Researcher: The target is a bacterial YcfA-like protein: MAKLVPIAWHDLVEMLRKFGFDGPYTGGKHPYMIKGDLVLTIPNPHRKEISVDLLTRILKQAGITREEWLKKDK

The starting design is an 89-residue minibinder: PSKMQRIANKILADFEKALRESGLSTEQVTLNFFDKPETQRKMAEVLSFDADKFSDEELDVYNRLMLPYHRYLMLRAELEMRKQGIPFQ

In silico complex, binder last:
């Protein structure tokens, strides 16, 4: 069974766009992306790599299941 | 609740009250509400917090507040472009 793996910050943003998120936008210390009425705050781009733990949390907030993510990341 | 949550929830509650009571369009209420100096100061405080340290509940409240605030920023940008005669493309 495929597992989540760490992802580069820019690859995270690119993948979220494939899931229909617009952005990133700035309005505070952290960028955010938007899909309809859903706002998703993402890590500061100074973090070059997004750990599996952080990615799991982001996907939960985005309403993206691990299965959906892994299918698209193929 | 954390300090960020208390401030953000207060902003959200006041915004919802303004929407219910004003009789104006959502866009006009959004501009009027977020333009207030008191609201600007509270927003600046919320935006100063480090979102990397938020719990899931804190992040949820923060994200819910960022939606109307994002819409405010877009409305303000559009108005500033019209004031300067810059066309939207």
């Amino acid at each position: 069974m495929a597992k989540l793996v760490p992802i580069a910050w820019h690859d995270l943003v690119e993948m979220l766009r494939k899931f229909g998120f617009d952005g990133p936008y700035t309005g505070g210390k952290h960028p955010y992306m938007i899909k309809g009425d859903l706002v998703l705050t993402i890590p500061n781009p100074h973090r070059k790599e997004i750990s599996v733990d952080l990615l799991t949390r982001i996907l939960k907030q985005a309403g993206i299941t691990r299965e959906e993510w892994l299918k698209k990341d193929k | 609740p954390s300090k960020m949550q208390r401030i953000a929830n207060k902003i959200l509650a006041d915004f919802e009250k303004a929407l219910r009571e004003s009789g104006l369009s959502t866009e006009q209420v959004t501009l009027n509400f977020f333009d207030k100096p008191e609201t600007q100061r509270k927003m600046a405080e919320v935006l100063s917090f480090d979102a990397d340290k938020f719990s899931d509940e804190e992040l949820d409240v923060y994200n819910r507040l960022m939606l109307p605030y994002h819409r405010y920023l877009m409305l303000r940008a559009e108005l500033e472009m019209r004031k300067q005669g810059i066309p939207f493309q």

Where do they meet?

Modeller: The binder's fourth helix lies against target strand residues Tyr32, Ile34, Val39 and Thr41, with salt bridges to Asp37, Arg57 and Lys60. The preceding binder loop meets target His30. All structures and outcomes here are computed, not measured.

Researcher: What comes of swapping binder phenylalanine 49 to leucine and aspartate 52 to proline?

Modeller: The design is a poorer predicted binder. Position 49 stays peripheral. Pro52 adds contacts with target Pro43 and Arg57 but loses the salt bridge to Arg47, which may outweigh them.

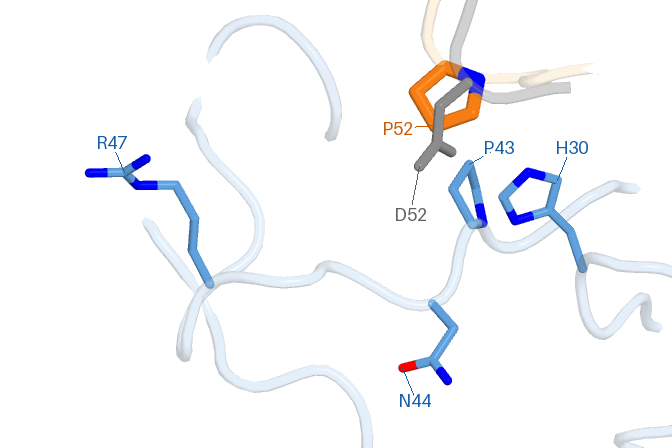
Aspartate 52 (gray) to proline (orange), with target His30, Pro43 and Arg47 in blue. Dashes in these pictures mark polar contacts in a single prediction; a bond that most other predictions lack is treated as absent in the text.

Researcher: And serine 48 to asparagine, aspartate 52 to glutamate and leucine 59 to methionine?

Modeller: This is predicted to bind more tightly and becomes the current lead. Asn48 adds a hydrogen bond to target Lys29, Glu52 keeps the salt bridge, and position 59 shifts from target Gln61 to Thr41. Any of these swaps could be responsible.

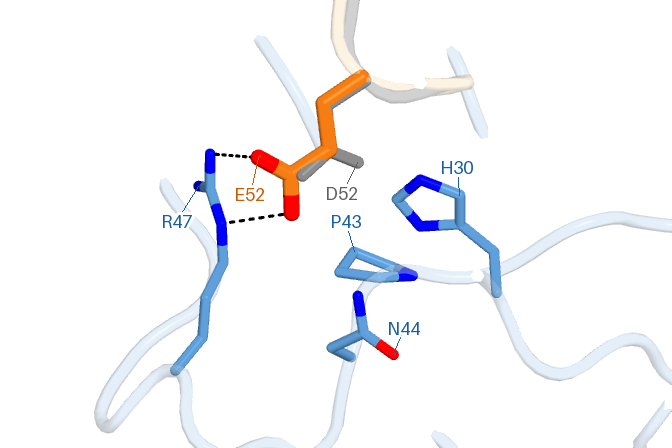
Aspartate 52 to glutamate, near target His30 and Arg47.

Researcher: Alanine 51 to arginine, asparagine 63 to tyrosine and arginine 71 to lysine?

Modeller: A far poorer predicted binder, with no reliable placement. Asn63 in the current lead hydrogen-bonds to the backbone of target Val39 and Thr41, a fit that bulky tyrosine probably cannot copy.

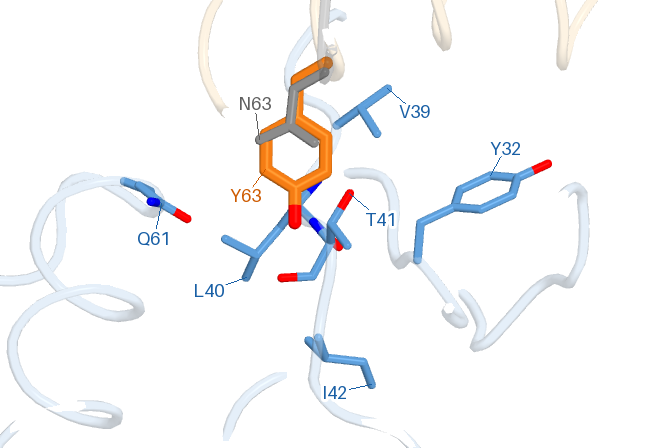
Asparagine 63 to tyrosine, overlaid on the earlier pose near target Val39 and Thr41.

Researcher: What about alanine 51 to glycine, tyrosine 62 to lysine and arginine 71 to asparagine?

Modeller: It is predicted to bind much more weakly, and its position is uncertain. The swaps plausibly sacrifice Ala51's packing on target His30 and Arg71's salt bridge to target Asp37.

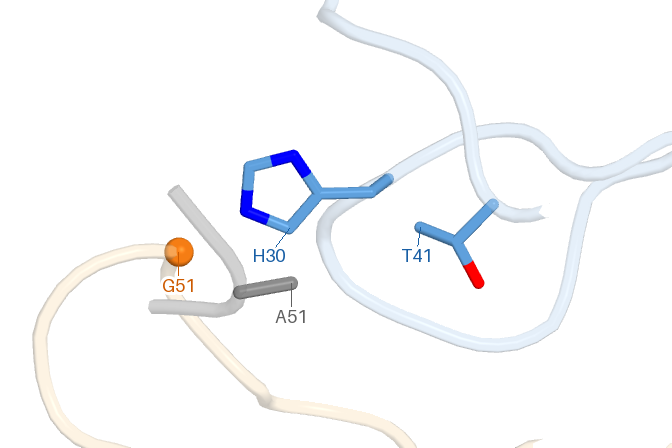
Alanine 51 to glycine, overlaid on the earlier pose near target His30 and Thr41.

Researcher: Leucine 67 to isoleucine, with leucine 73 to aspartate?

Modeller: That makes a much poorer predicted binder. Ile67 keeps target Val39 but leaves Asp37, and binder Arg71 loses its salt bridge. Asp73 puts charge at the interface edge, possibly another cost.

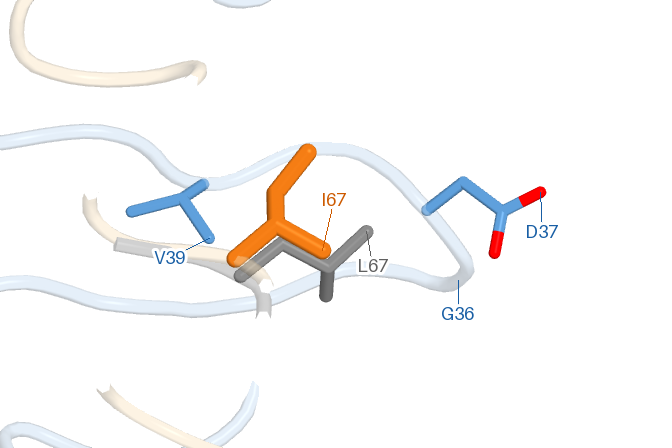
Leucine 67 to isoleucine, beside target Asp37 and Val39.

Researcher: Glutamate 52 to lysine, methionine 59 to glutamine and leucine 67 to glycine?

Modeller: Predicted binding is far weaker, with no dependable pose. Lysine reverses the charge facing target Arg47, while glycine removes the side chain covering target Val39 and may loosen the helix.

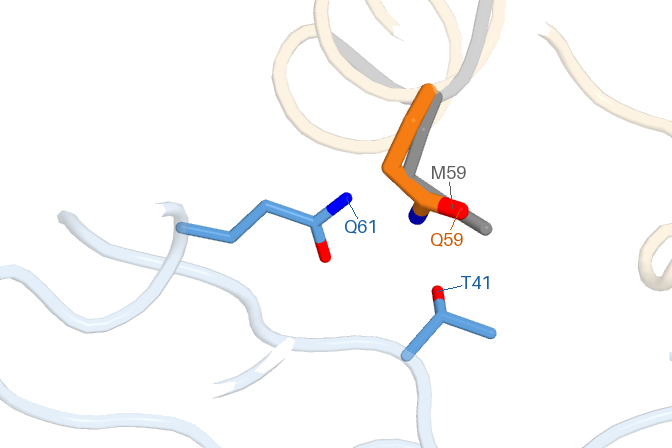
Methionine 59 to glutamine, overlaid on the earlier pose near target Thr41 and Gln61.

Researcher: How do aspartate 50 to asparagine and leucine 67 to lysine fare?

Modeller: They give a far poorer predicted binder. Position 50 loses its hydrogen bond to target His30. Lys67 leaves target Val39 and pairs with Asp37 in place of binder Arg71, apparently giving up packing merely to exchange salt bridges.

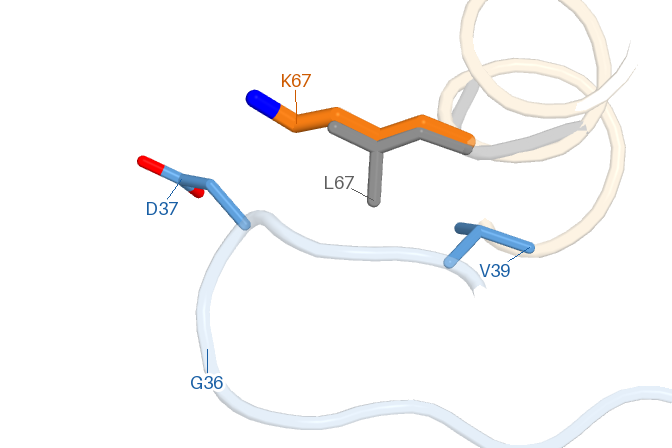
Leucine 67 to lysine, beside target Asp37 and Val39.

Researcher: Alanine 51 to glutamate, methionine 59 to phenylalanine and leucine 67 to valine?

Modeller: This design is predicted to bind far more weakly. Valine may fall short of leucine's reach to target Asp37 and Val39, but without a trustworthy pose the cause stays open.

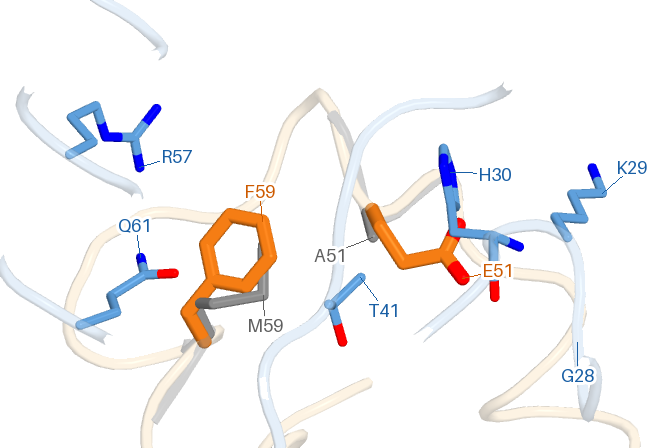
Alanine 51 to glutamate and methionine 59 to phenylalanine, overlaid on the earlier pose near target His30, Thr41 and Gln61.

Researcher: Phenylalanine 49 to arginine, glutamate 52 to aspartate and methionine 66 to phenylalanine?

Modeller: The result is a much poorer predicted binder. Asp52 keeps target Arg47 but loses His30, and Phe66 covers target Tyr32 and Val39 as methionine does. These modest changes hardly explain the drop.

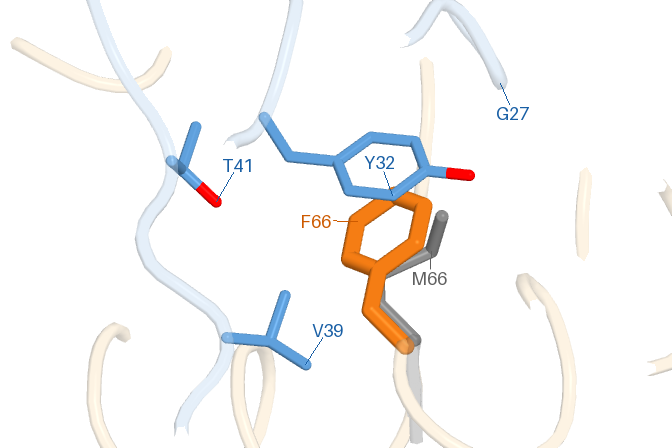
Methionine 66 to phenylalanine, near target Tyr32 and Val39.

Researcher: What of alanine 51 to asparagine and asparagine 63 to leucine?

Modeller: Much weaker predicted binding, in a different pose. Asn51 hydrogen-bonds to target His30 and Asn44. Leu63 rests against target Thr41, Arg57 and Ile58, but its nonpolar side chain cannot replace asparagine's hydrogen bonds to the strand.

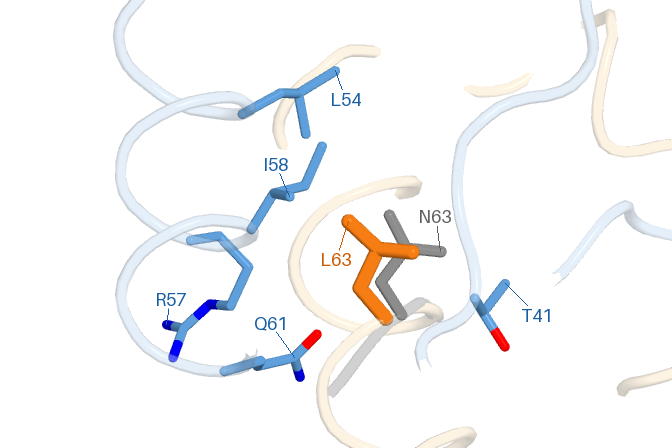
Asparagine 63 to leucine, with the old binder overlaid on the new pose near target Thr41, Arg57 and Ile58.

Researcher: Alanine 51 to leucine, aspartate 56 to glutamine and leucine 73 to serine?

Modeller: Together they make a far poorer predicted binder. Leu51 gains target Thr41, while Ser73 has no lasting contact. Neutral Gln56 still touches target Arg57 and Lys60 but forfeits the salt bridges, a likely cost.

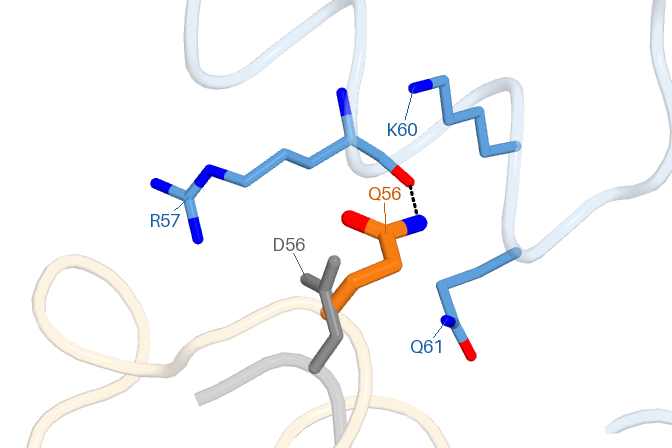
Aspartate 56 to glutamine, near target Arg57, Lys60 and Gln61.

Researcher: Alanine 51 to leucine, with methionine replacing phenylalanine 54?

Modeller: This is a better predicted binder and becomes the current lead. Leu51 extends alanine's packing from target His30 to Thr41, Ile42 and Pro43, plausibly filling spare room. Met54 keeps the backbone hydrogen bond to target Arg57, and binder Glu52 now rests on target Leu54.

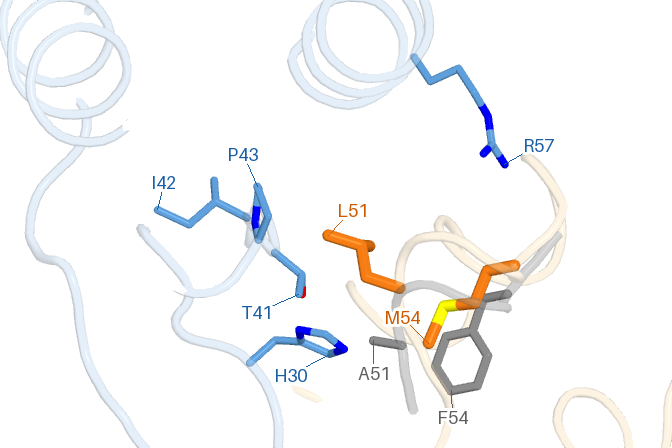
Alanine 51 to leucine and phenylalanine 54 to methionine, near target His30, Thr41, Ile42, Pro43 and Arg57.

Researcher: Glutamate 52 to glutamine, serine 55 to alanine and tyrosine 69 to tryptophan?

Modeller: It is predicted to bind much more weakly and cannot be placed reliably. In the current lead, Glu52 touches target Leu54 and the other two only graze the target, so contacts offer little explanation.

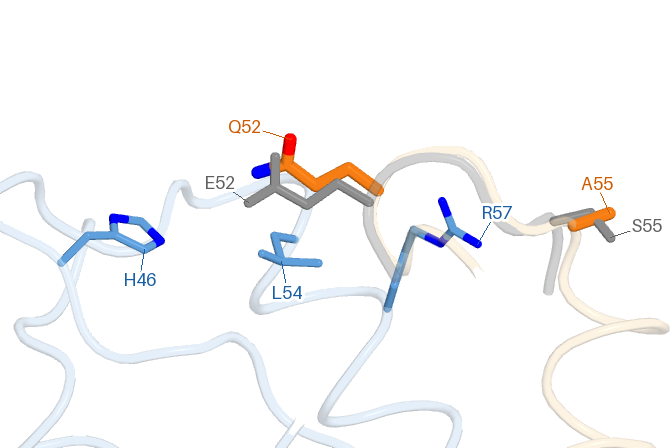
Glutamate 52 to glutamine and serine 55 to alanine, near target His46, Leu54 and Arg57.

Researcher: Phenylalanine 49 to tyrosine, aspartate 60 to asparagine and alanine 77 to lysine?

Modeller: Predicted binding is tighter, making this the current lead. The contacts do not show why: positions 49 and 60 keep their backbone hydrogen bonds to target His30 and Gln61, respectively, and 77 still makes no lasting contact.

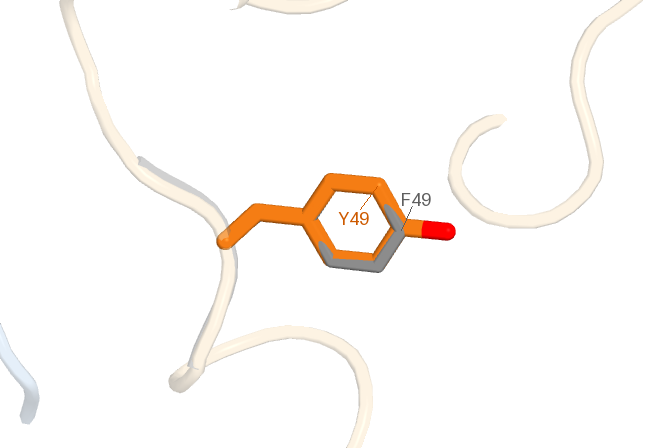
Phenylalanine 49 to tyrosine, with no target residue close enough to draw.

Researcher: And leucine 51 to alanine with asparagine 60 to aspartate?

Modeller: Those reversions give a far poorer predicted binder. Ala51 loses target Thr41 and Ile42, and Asp60 loses the hydrogen bond to target Gln61. That supports leucine filling space, though neither swap is isolated.

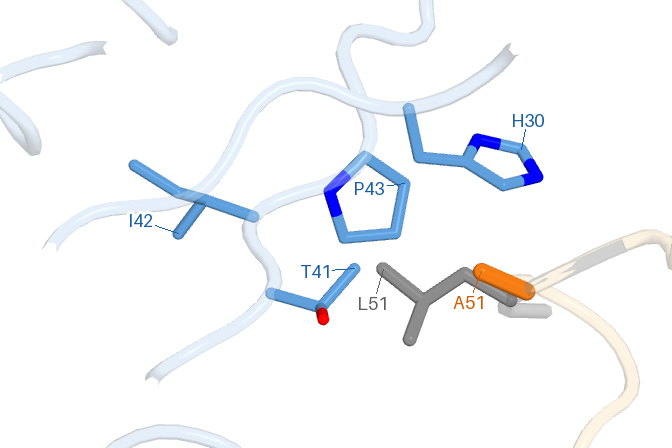
Leucine 51 to alanine, near target His30, Thr41, Ile42 and Pro43.

Researcher: Leucine 47 to arginine and glutamate 52 to leucine?

Modeller: The design is predicted to bind more weakly. Arg47 adds a hydrogen bond to target Gly27's backbone and Leu52 retains target Leu54, but binder Tyr49 loses its bond to target His30, perhaps through a loop shift.

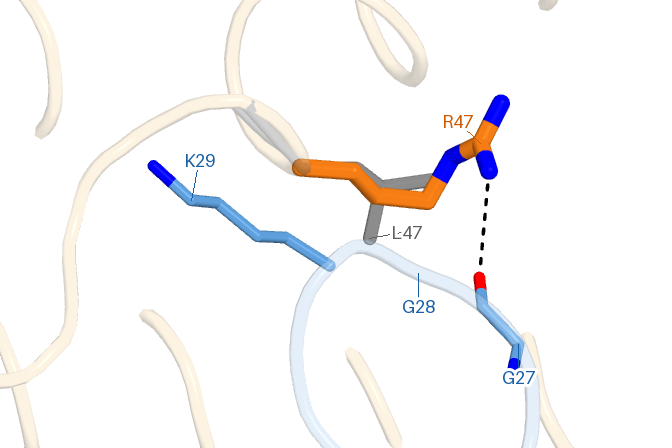
Leucine 47 to arginine, beside target Gly27, Gly28 and Lys29.

Researcher: Which design is best overall?

Modeller: The current lead, a far better predicted binder than the start, with a confidently modelled interface. It carries Asn48, Tyr49, Leu51, Glu52, Met54, Met59, Asn60 and Lys77: PSKMQRIANKILADFEKALRESGLSTEQVTLNFFDKPETQRKMAEVLNYDLEKMSDEEMNVYNRLMLPYHRYLMLRKELEMRKQGIPFQ

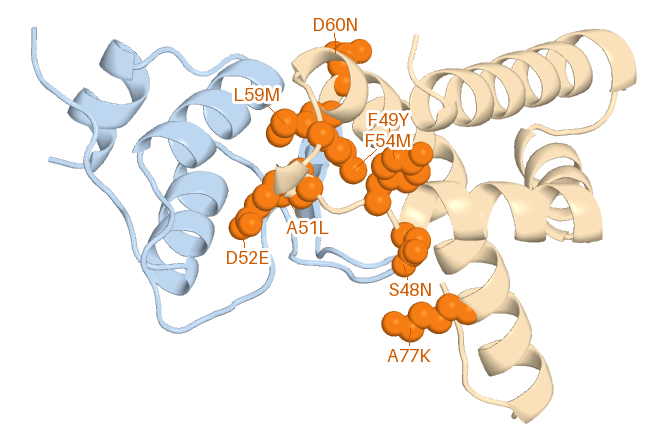
The final complex, target pale blue and binder pale orange, with side chains that differ from the start as orange spheres.

Researcher: So what does this target want from a binder?

Modeller: The predictions favor a loop whose backbone bonds to target His30, with leucine at binder position 51 against target Thr41, Ile42 and Pro43, and glutamate at binder position 52.

Along the binder helix, they favor acidic Asp56 facing target Arg57 and Lys60, compact polar Asn63 bonding to the target strand, and basic Arg71 facing target Asp37. Nonpolar Met66 and Leu67 cover target Val39, while binder His70, never swapped, packs against target Tyr25, Tyr32 and Ile34.

They disfavor neutralizing position 56, putting leucine or tyrosine at 63, and replacing Leu67 or Arg71, even with similar residues. Because the swaps come in groups, each preference remains an inference.